# Tuning a minibinder against a TRAM domain protein

The target is a TRAM domain-containing protein from Natrialbaceae.

Target sequence: MTELTIPRDAGTEEASALVKEHVAVGDKVEIREADRTGGDDVAMTGEVTGIEPGYLELDGQSPKNGSPRYDEIRTVTRVDAETGGH

Starting minibinder: SPPASYVAEYKKNMEPYAFEFAKGVGLDEELKKLYEEFLKEFDALVKELKESGGSEELYKKLEDLYFKYRNKIVSMILKARRELARQ

Predicted complex (target, then binder):
């Protein structure tokens, strides 16, 4: 399907392998992050510009600028490019 | 050791950009050529790093070289996908 859920107990290596099977460079995705401290879910969207060992790069952003690390990801959903625009 | 781990990680991670992440966009030969250029330049820097005993400057050069080629490959993939979507 278009949604990948990463097991809560997955390490970075397992999470990265699942993401690599699910997405490709140029896919539009919605990411929901794991809640570490009891806060609300965080969702973000972007274009995959990198699939790095430790993080998924969105819109050319580095991890310092909010691209998610694999150990922070709960779900990855591929979205149709037509959902953006005007 | 750190130098061997560094070399293995960068080469390992570059390979899928050239061969796995771009399938279906018609760039196979051009991306293979870029991957081979990357390997040639990367191996030259690794040789320099081994001969010098390592330095932070050389490790930074290896990282810069990785992202130079990775970013070029990603840019080509995105352009090709946009061109295909326009047809």
């Amino acid at each position: 399907m278009t949604e990948l859920t990463i097991p809560r107990d997955a390490g970075t290596e397992e999470a990265s392998a699942l993401v690599k099977e699910h997405v490709a460079v140029g896919d539009k995705v919605e990411i929901r992050e794991a809640d570490r401290t009891g806060g609300d879910d965080v969702a973000m969207t972007g274009e995959v510009t990198g699939i790095e060992p430790g993080y998924l790069e969105l819109d050319g952003q580095s991890p310092k600028n909010g691209s998610p690390r694999y150990d922070e990801i709960r779900t990855v959903t591929r979205v149709d490019a037509e959902t953006g625009g005007h | 050791s750190p130098p061997a781990s560094y070399v293995a990680e960068y080469k390992k991670n570059m390979e899928p950009y050239a061969f796995e992440f771009a399938k279906g966009v018609g760039l196979d030969e051009e991306l293979k050529k870029l991957y081979e250029e990357f390997l040639k330049e990367f191996d030259a820097l690794v040789k320099e790093l081994k001969e010098s005993g390592g330095s932070e400057e050389l490790y930074k050069k290896l990282e810069d070289l990785y992202f130079k080629y990775r970013n070029k490959i990603v840019s080509m993939i995105l352009k090709a996908r946009r061109e295909l979507a326009r047809q």

Every structure and outcome here is computed, and none has been measured in a binding experiment.

## The target's Val25, Glu52 and Glu57

The first variant carries F21E, R70K and R81K. The binder's Phe21 rests on the target's Val25 and Ile51, its Arg70 forms salt bridges with Glu52 and Glu57, and its Arg81 reaches Gly26, Asp27 and the Val25 backbone. The trio is predicted to strengthen binding and becomes the parent sequence, the baseline for comparison. Glu21 lies against the target's Ala24 and Val25 and hydrogen-bonds to the Val25 backbone, as does Lys81. Lys70 keeps the bridge to Glu57 and bonds to the target's Thr49 backbone. The new backbone bonds may outweigh the lost salt bridges, though no mutation is tested alone.

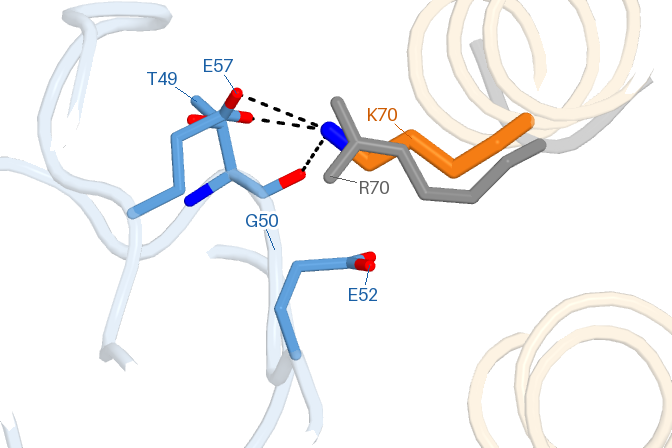
R70K beside the target's Thr49, Glu52 and Glu57, with the old side chain gray, the new one orange and target residues blue. These views use one predicted model apiece and draw its polar contacts as dashes; the discussion ignores those that don't recur across predictions.

E21Y and K70Y put aromatic rings at two of those positions, while L78K replaces a helix 3 leucine touching the target's Val25 and Glu47. Binding is predicted to weaken sharply, and the parent stays. The model cannot place this binder reliably. One plausible cause is that tyrosine cannot balance the charge of the target's Glu57.

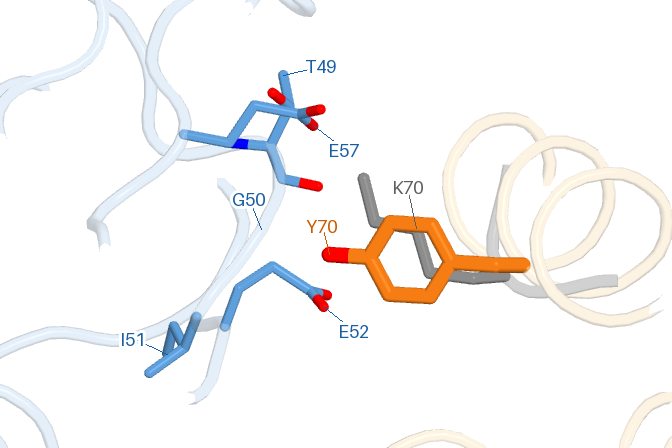
K70Y, overlaid on the parent's pose, near the target's Thr49, Glu52 and Glu57.

Next come Y17S, F67W and V74I. Tyr17, on helix 1, covers the target's Val25 and Gly50 and hydrogen-bonds to Glu52 and the Ile51 backbone. The binder's Phe67 grazes Glu52 and Tyr55, and its Val74 sits on Thr49. This variant is predicted to weaken binding greatly. The binder docks differently, with Trp67 against the target's Gly60 through Pro63 and neither Ser17 nor Ile74 in steady contact. Serine is probably too short to anchor the original pose as tyrosine does.

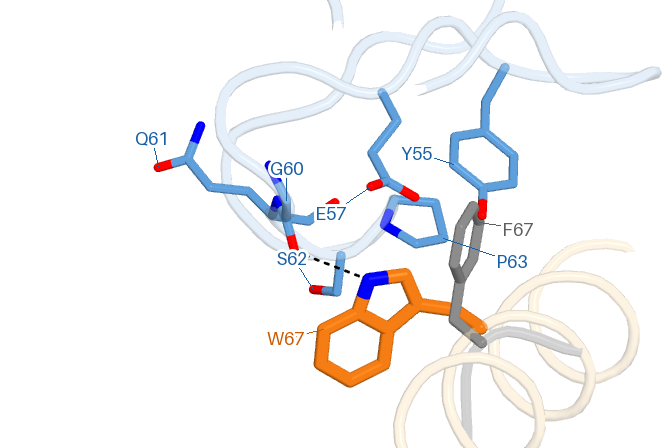
F67W near the target's Gly60 through Pro63, with the parent laid onto the variant's pose.

Another variant combines E9R, at a glutamate touching the target's Pro53, with E21H, K70E and V74L, at the contacts with Val25, Glu57 and Thr49. It is predicted to weaken binding severely, and no dependable complex emerges. Glu70 would face the target's Glu52 and Glu57, so repulsion between like charges is a reasonable suspect.

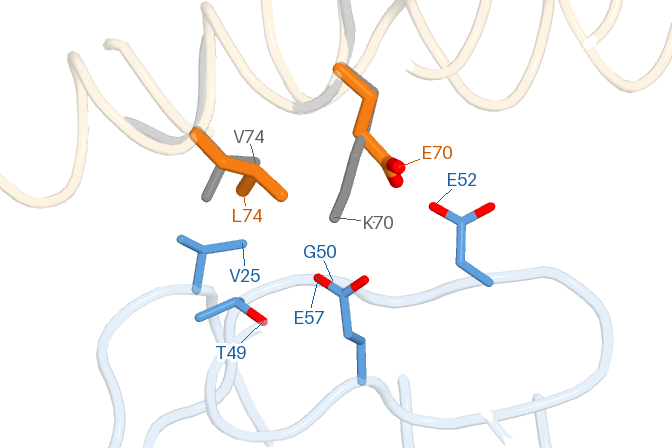
K70E and V74L, overlaid on the parent's pose, by the target's Val25, Thr49, Glu52 and Glu57.

## The target's Pro53 loop and its neighbors

Y6W, E9Q, P16A and F67M act at the margins. The binder's Tyr6 and Pro16 have no steady partner, its Glu9 touches the target's Pro53, and its Phe67 only brushes the surface. Together they are predicted to strengthen binding, giving a new parent sequence. The contacts do little to explain this: Gln9 stays on Pro53, Met67 skims Glu57, Trp6 and Ala16 touch nothing steadily, and the binder's Leu78 leaves Glu47. Removing a proline may steady helix 1, and shedding a negative charge may suit this acidic target.

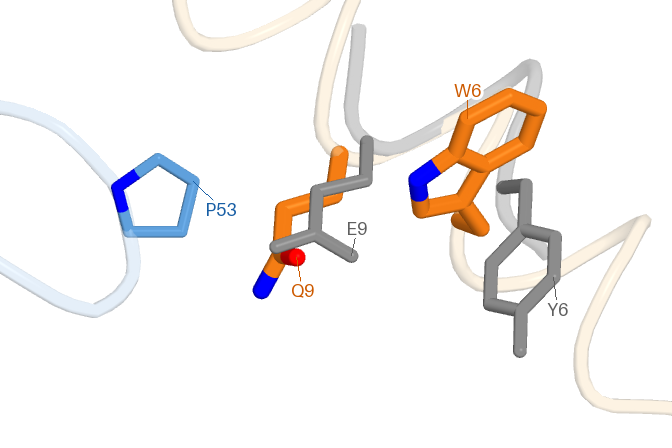
E9Q and Y6W near the target's Pro53.

On helix 3, K70L, L78M and R82Q alter the lysine bound to the target's Thr49 and Glu57, the leucine on Val25, and an arginine paired with Glu47. The prediction is for much weaker binding, with no trustworthy placement. Neither leucine nor glutamine can form a salt bridge, which likely leaves the target's glutamates without partners.

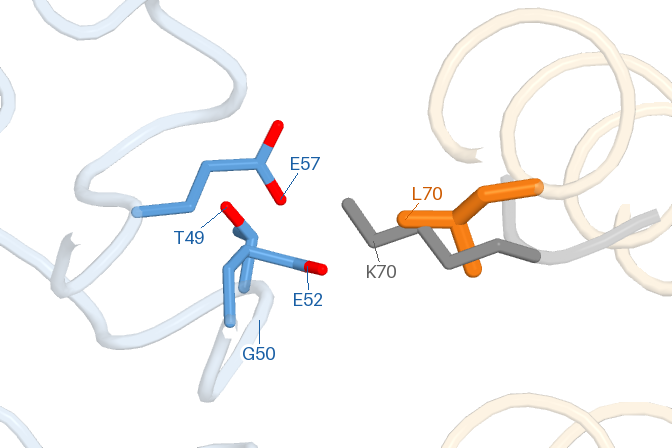
K70L beside the target's Thr49, Glu52 and Glu57.

N13V changes an asparagine that touches the target's Pro53 and bonds to its Ile51 backbone. It comes with A16Q and, on helix 2, D28G, both at positions without steady contact. The set is predicted to strengthen binding and is kept as the parent sequence. Val13 gives up the hydrogen bond but stays on Pro53, Gln16 reaches the target's Lys20, and Gly28 makes no steady contact. In this design the binder's Trp6 also lies across the target's Pro53, Gly54 and Tyr55. Better nonpolar packing around the proline ring may explain the gain.

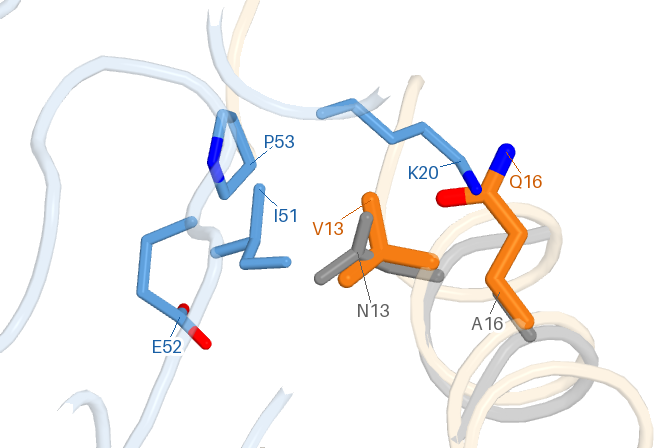
N13V and A16Q with the target's Lys20, Ile51, Glu52 and Pro53.

The next variant has Y66K, V74Y, I77L and R82N. The binder's Tyr66 leans on and hydrogen-bonds to the target's Glu52, its Val74 meets Thr49, its Ile77 grazes Val25, and its Arg82 pairs with Glu47. Predicted binding weakens drastically, and the model settles on no convincing arrangement. Lysine might suit Glu52 in charge, but it lacks tyrosine's flat packing surface, and a ring at position 74 may crowd the target's strand.

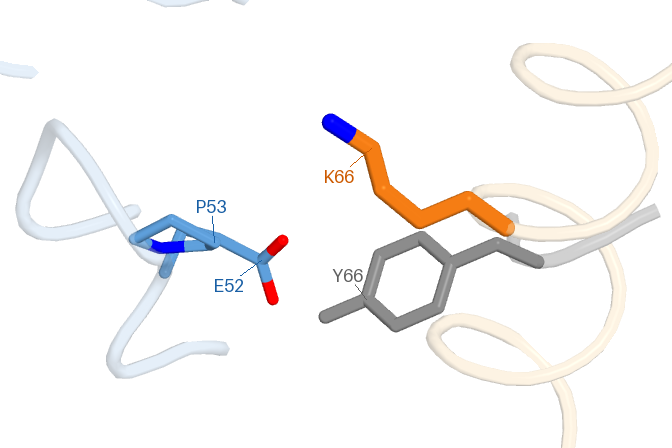
Y66K, overlaid on the parent's pose, near the target's Glu52 and Pro53.

W6Y and Q9Y change two residues on the target's Pro53 loop, and E21K reverses the charge of the side chain bonded to its Val25 backbone. This combination is predicted to weaken binding substantially. Tyr6 loses steady contact, Tyr9 only skims Pro53, and the binder's Tyr10 comes off it. Lys21 touches the target's Ile51 instead of Val25. Helix 1 seems to loosen its hold on both patches.

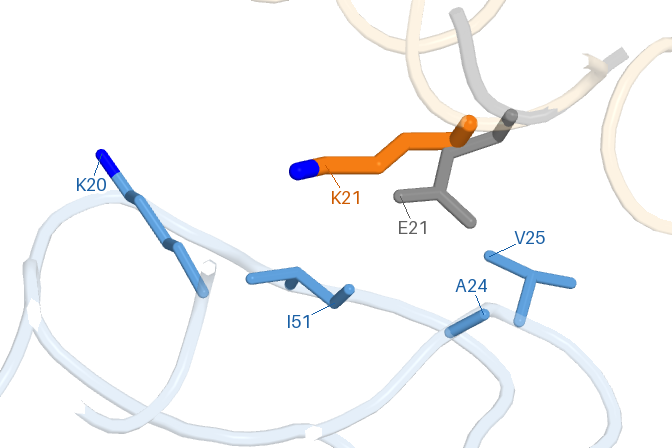
E21K among the target's Lys20, Ala24, Val25 and Ile51.

## From the target's Lys20 to its Gly50 strand

Q16R, Y17W, K70H and V74L replace the glutamine on the target's Lys20, the tyrosine bonded to Ile51 and Glu52, the lysine at Glu57 and the valine on Thr49. A large weakening of binding is predicted, and the binder's position is uncertain. Tryptophan is bulkier than tyrosine and lacks its hydroxyl, while histidine is shorter than lysine and mostly neutral, so either could disrupt the central hydrogen bonds.

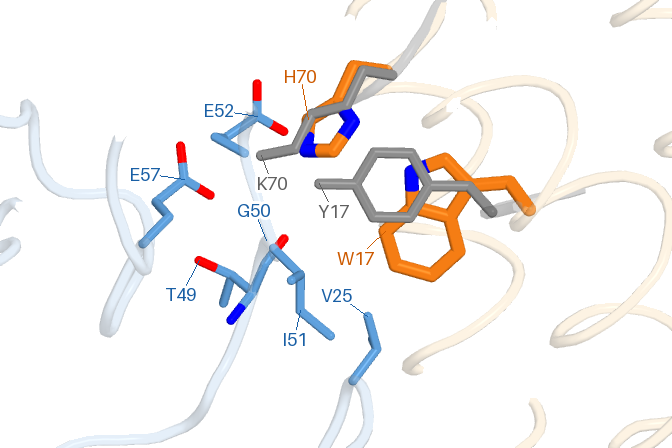
Y17W and K70H, overlaid on the parent's pose, with the target's Val25, Thr49 through Glu52, and Glu57.

Y10N, Q16Y, E21N and K70R change residues touching the target's Pro53, Lys20, Val25 and Glu57, respectively. The variant is predicted to weaken binding markedly. Tyr16 spans the target's Lys20 and Ile51, Asn21 keeps the Val25 backbone bond, and Arg70 bridges Glu52 and Glu57 but drops Thr49. Helix 3 gains packing, yet Asn10 has no steady partner and the binder's Trp6 leaves the Pro53 loop. Aromatic cover on that loop may matter more than the added contacts.

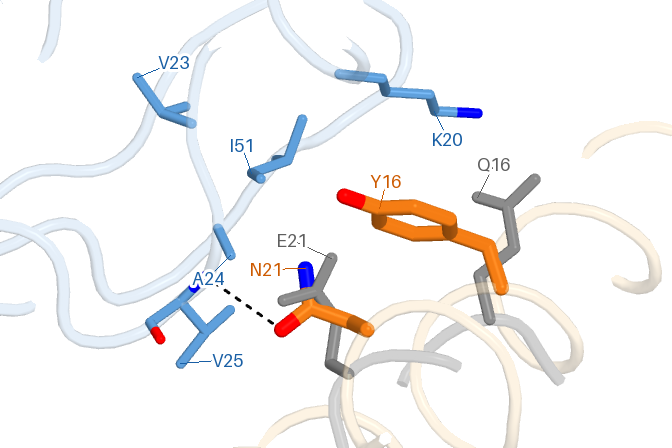
E21N and Q16Y near the target's Lys20, Ala24, Val25 and Ile51.

With W6Y, Q16E, Y66A and K70E, the mutations fall on residues facing the target's Pro53 loop, Lys20, Glu52 and Glu57. These are predicted to weaken binding heavily, leaving no credible docked structure. Alanine cannot hydrogen-bond to Glu52 through its side chain, and Glu70 again brings acid toward acid, so the target's glutamates are probably poorly matched.

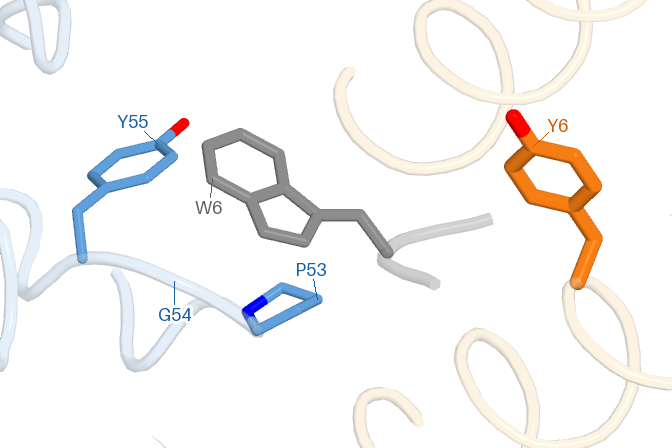
W6Y, overlaid on the parent's pose, by the target's Pro53, Gly54 and Tyr55.

Q9I replaces the glutamine on the target's Pro53, Y17F removes the hydroxyl from the tyrosine bonded to Ile51 and Glu52, and K81R restores the starting residue beside Val25. Binding is predicted to weaken greatly, and the complex is not reliably modelled. Since the starting design docks with Arg81, the missing hydroxyl is the likelier culprit, although Ile9 cannot be ruled out.

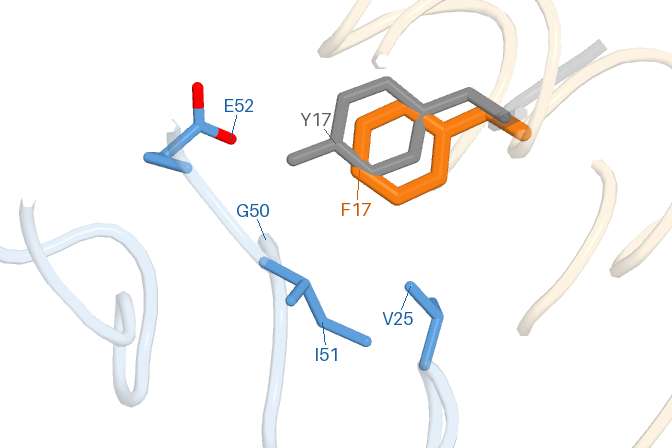
Y17F with the target's Val25, Gly50, Ile51 and Glu52.

## The interface rim

Q16E, V74I and L78K alter residues resting on the target's Lys20, Thr49 and Val25. The model predicts that they weaken binding considerably. Glu16 forms a salt bridge with Lys20, Ile74 covers Val25 and Thr49, and Lys78 pairs with the target's Glu47. However, the binder's Arg82 loses its own bridge to Glu47, and its Lys70 loses the Thr49 backbone bond. New contacts apparently help little when they displace existing ones.

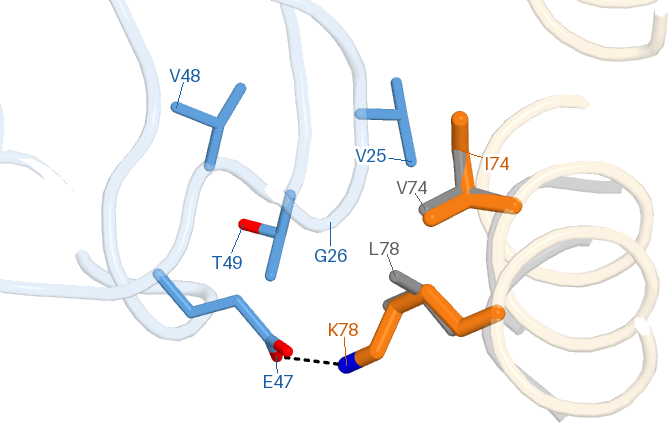
L78K and V74I near the target's Val25, Glu47 and Thr49.

Q9W, Y66N and K81M replace the contacts with the target's Pro53, Glu52 and Val25 backbone. Here the predicted effect is to weaken binding sharply. Trp9 spreads over the target's Ser16, Lys20, Glu52 and Pro53 and bonds to the Ile51 backbone, but the binder shifts: its Trp6 leaves Gly54 and Tyr55, and its Val13 leaves Pro53. Asn66 keeps the Glu52 hydrogen bond without the packing, and Met81 loses the backbone bond. The large ring may make room for itself at its neighbors' expense.

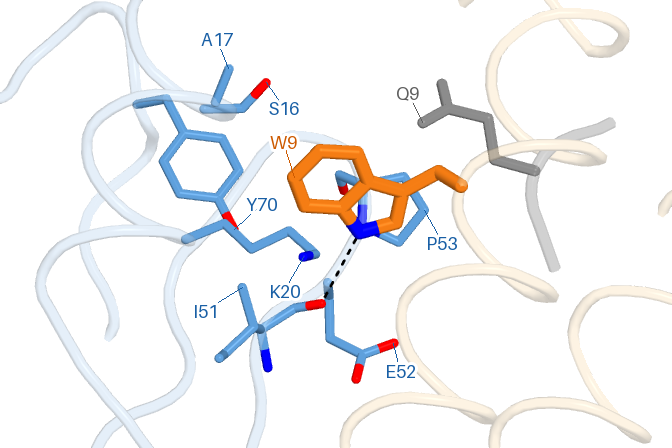
Q9W among the target's Ser16, Lys20, Ile51, Glu52 and Pro53.

E21A, K70Q, L78E and K81I change the binder's Glu21, Leu78 and Lys81, all on the target's Val25, and its Lys70 at Thr49 and Glu57. They are predicted to weaken binding severely, with no well-defined complex. Alanine and isoleucine side chains cannot bond to the Val25 backbone and glutamine carries no charge, so several polar anchors probably go at once.

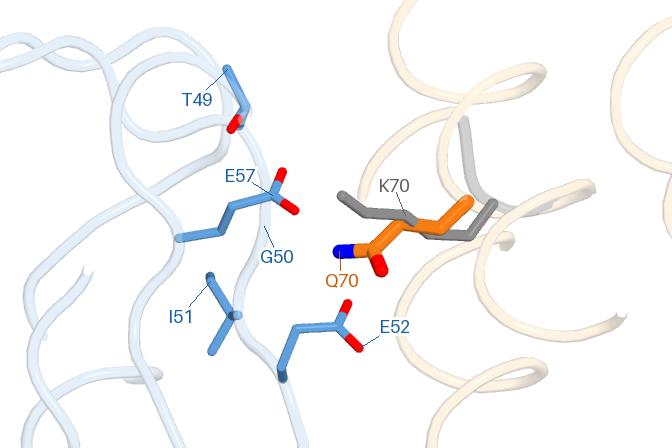
K70Q, overlaid on the parent's pose, near the target's Thr49, Glu52 and Glu57.

Q9E and K70R return the starting residues opposite the target's Pro53 and Glu57, while E21Y replaces the glutamate bonded to Val25. This variant is predicted to weaken binding. Glu9 stays on Pro53, Tyr21 lies on the target's Ala24, Val25 and Ile51, and Arg70 bridges Glu52 and Glu57. The backbone bonds from positions 21 and 70 are gone, suggesting again that extra packing and salt bridging do not replace them.

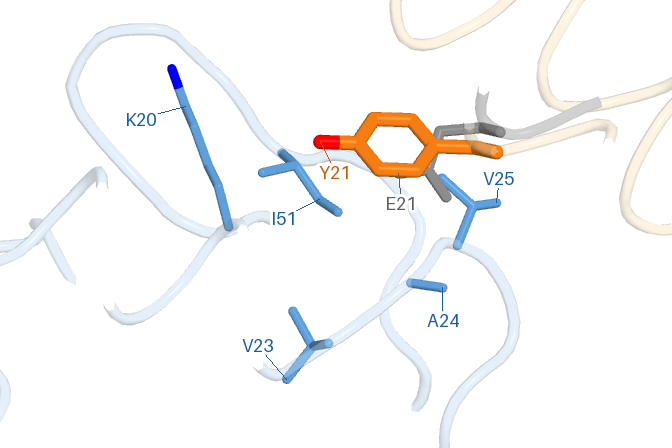
E21Y with the target's Lys20, Ala24, Val25 and Ile51.

Q9E and K70R also appear with E21F, at the Val25 contact, and Q16A, which trims the glutamine on the target's Lys20. Binding is predicted to weaken by a wide margin. Phe21 touches the target's Lys20 and Ile51 and bonds to Val25 through its own backbone, Arg70 again trades Thr49 for Glu52, and Ala16 loses contact. Despite added packing on Val25, the binder's Trp6 comes off the Pro53 loop, which may account for the larger loss.

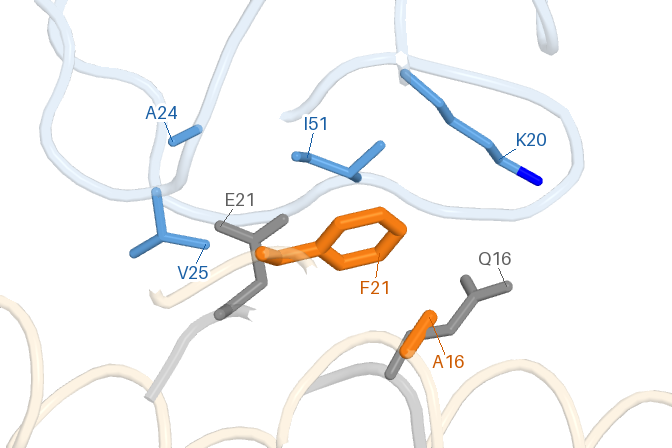
E21F and Q16A near the target's Lys20, Ala24, Val25 and Ile51.

## What the target wants

The best design is the parent sequence established by N13V, A16Q and D28G, which also retains Y6W, E9Q, F21E, F67M, R70K and R81K. Its interface is modelled with confidence, and it is predicted to bind far more strongly than the starting design.

Final sequence: SPPASWVAQYKKVMEQYAFEEAKGVGLGEELKKLYEEFLKEFDALVKELKESGGSEELYKKLEDLYMKYKNKIVSMILKAKRELARQ

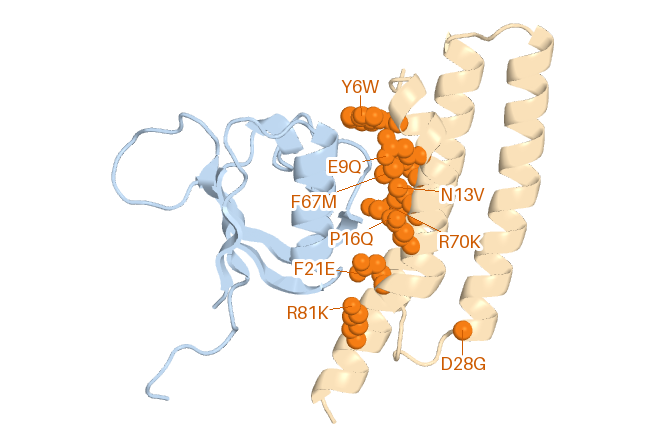
The final complex, with the target pale blue, the binder pale orange and side chains that differ from the start as orange spheres.

Because mutations always arrive in groups, preferences at single positions remain inferences. On the binder's helix 1, the predictions favor Trp6, Tyr10 and Val13 as nonpolar cover for the target's Pro53 loop, with a neutral Gln9 alongside. They favor Tyr17, whose ring packs on Val25 and Gly50 while its hydroxyl supplies hydrogen bonds to Ile51 and Glu52. Glu21 bonds to the target's Val25 backbone, and the binder's Gln16 and Glu20 meet the target's Lys20.

On helix 3, the predictions favor Tyr66 at the target's Glu52, Lys70 between its Thr49 backbone and Glu57, and Arg82 at Glu47. A compact Val74 rests on Thr49, while the binder's Leu78 packs against Val25 and its Lys81 bonds to that residue's backbone.

The predictions argue against replacing the binder's Tyr17 or Tyr66, removing the positive charge at position 70, enlarging Val74, or adding contacts that pull Trp6 off the target's loop.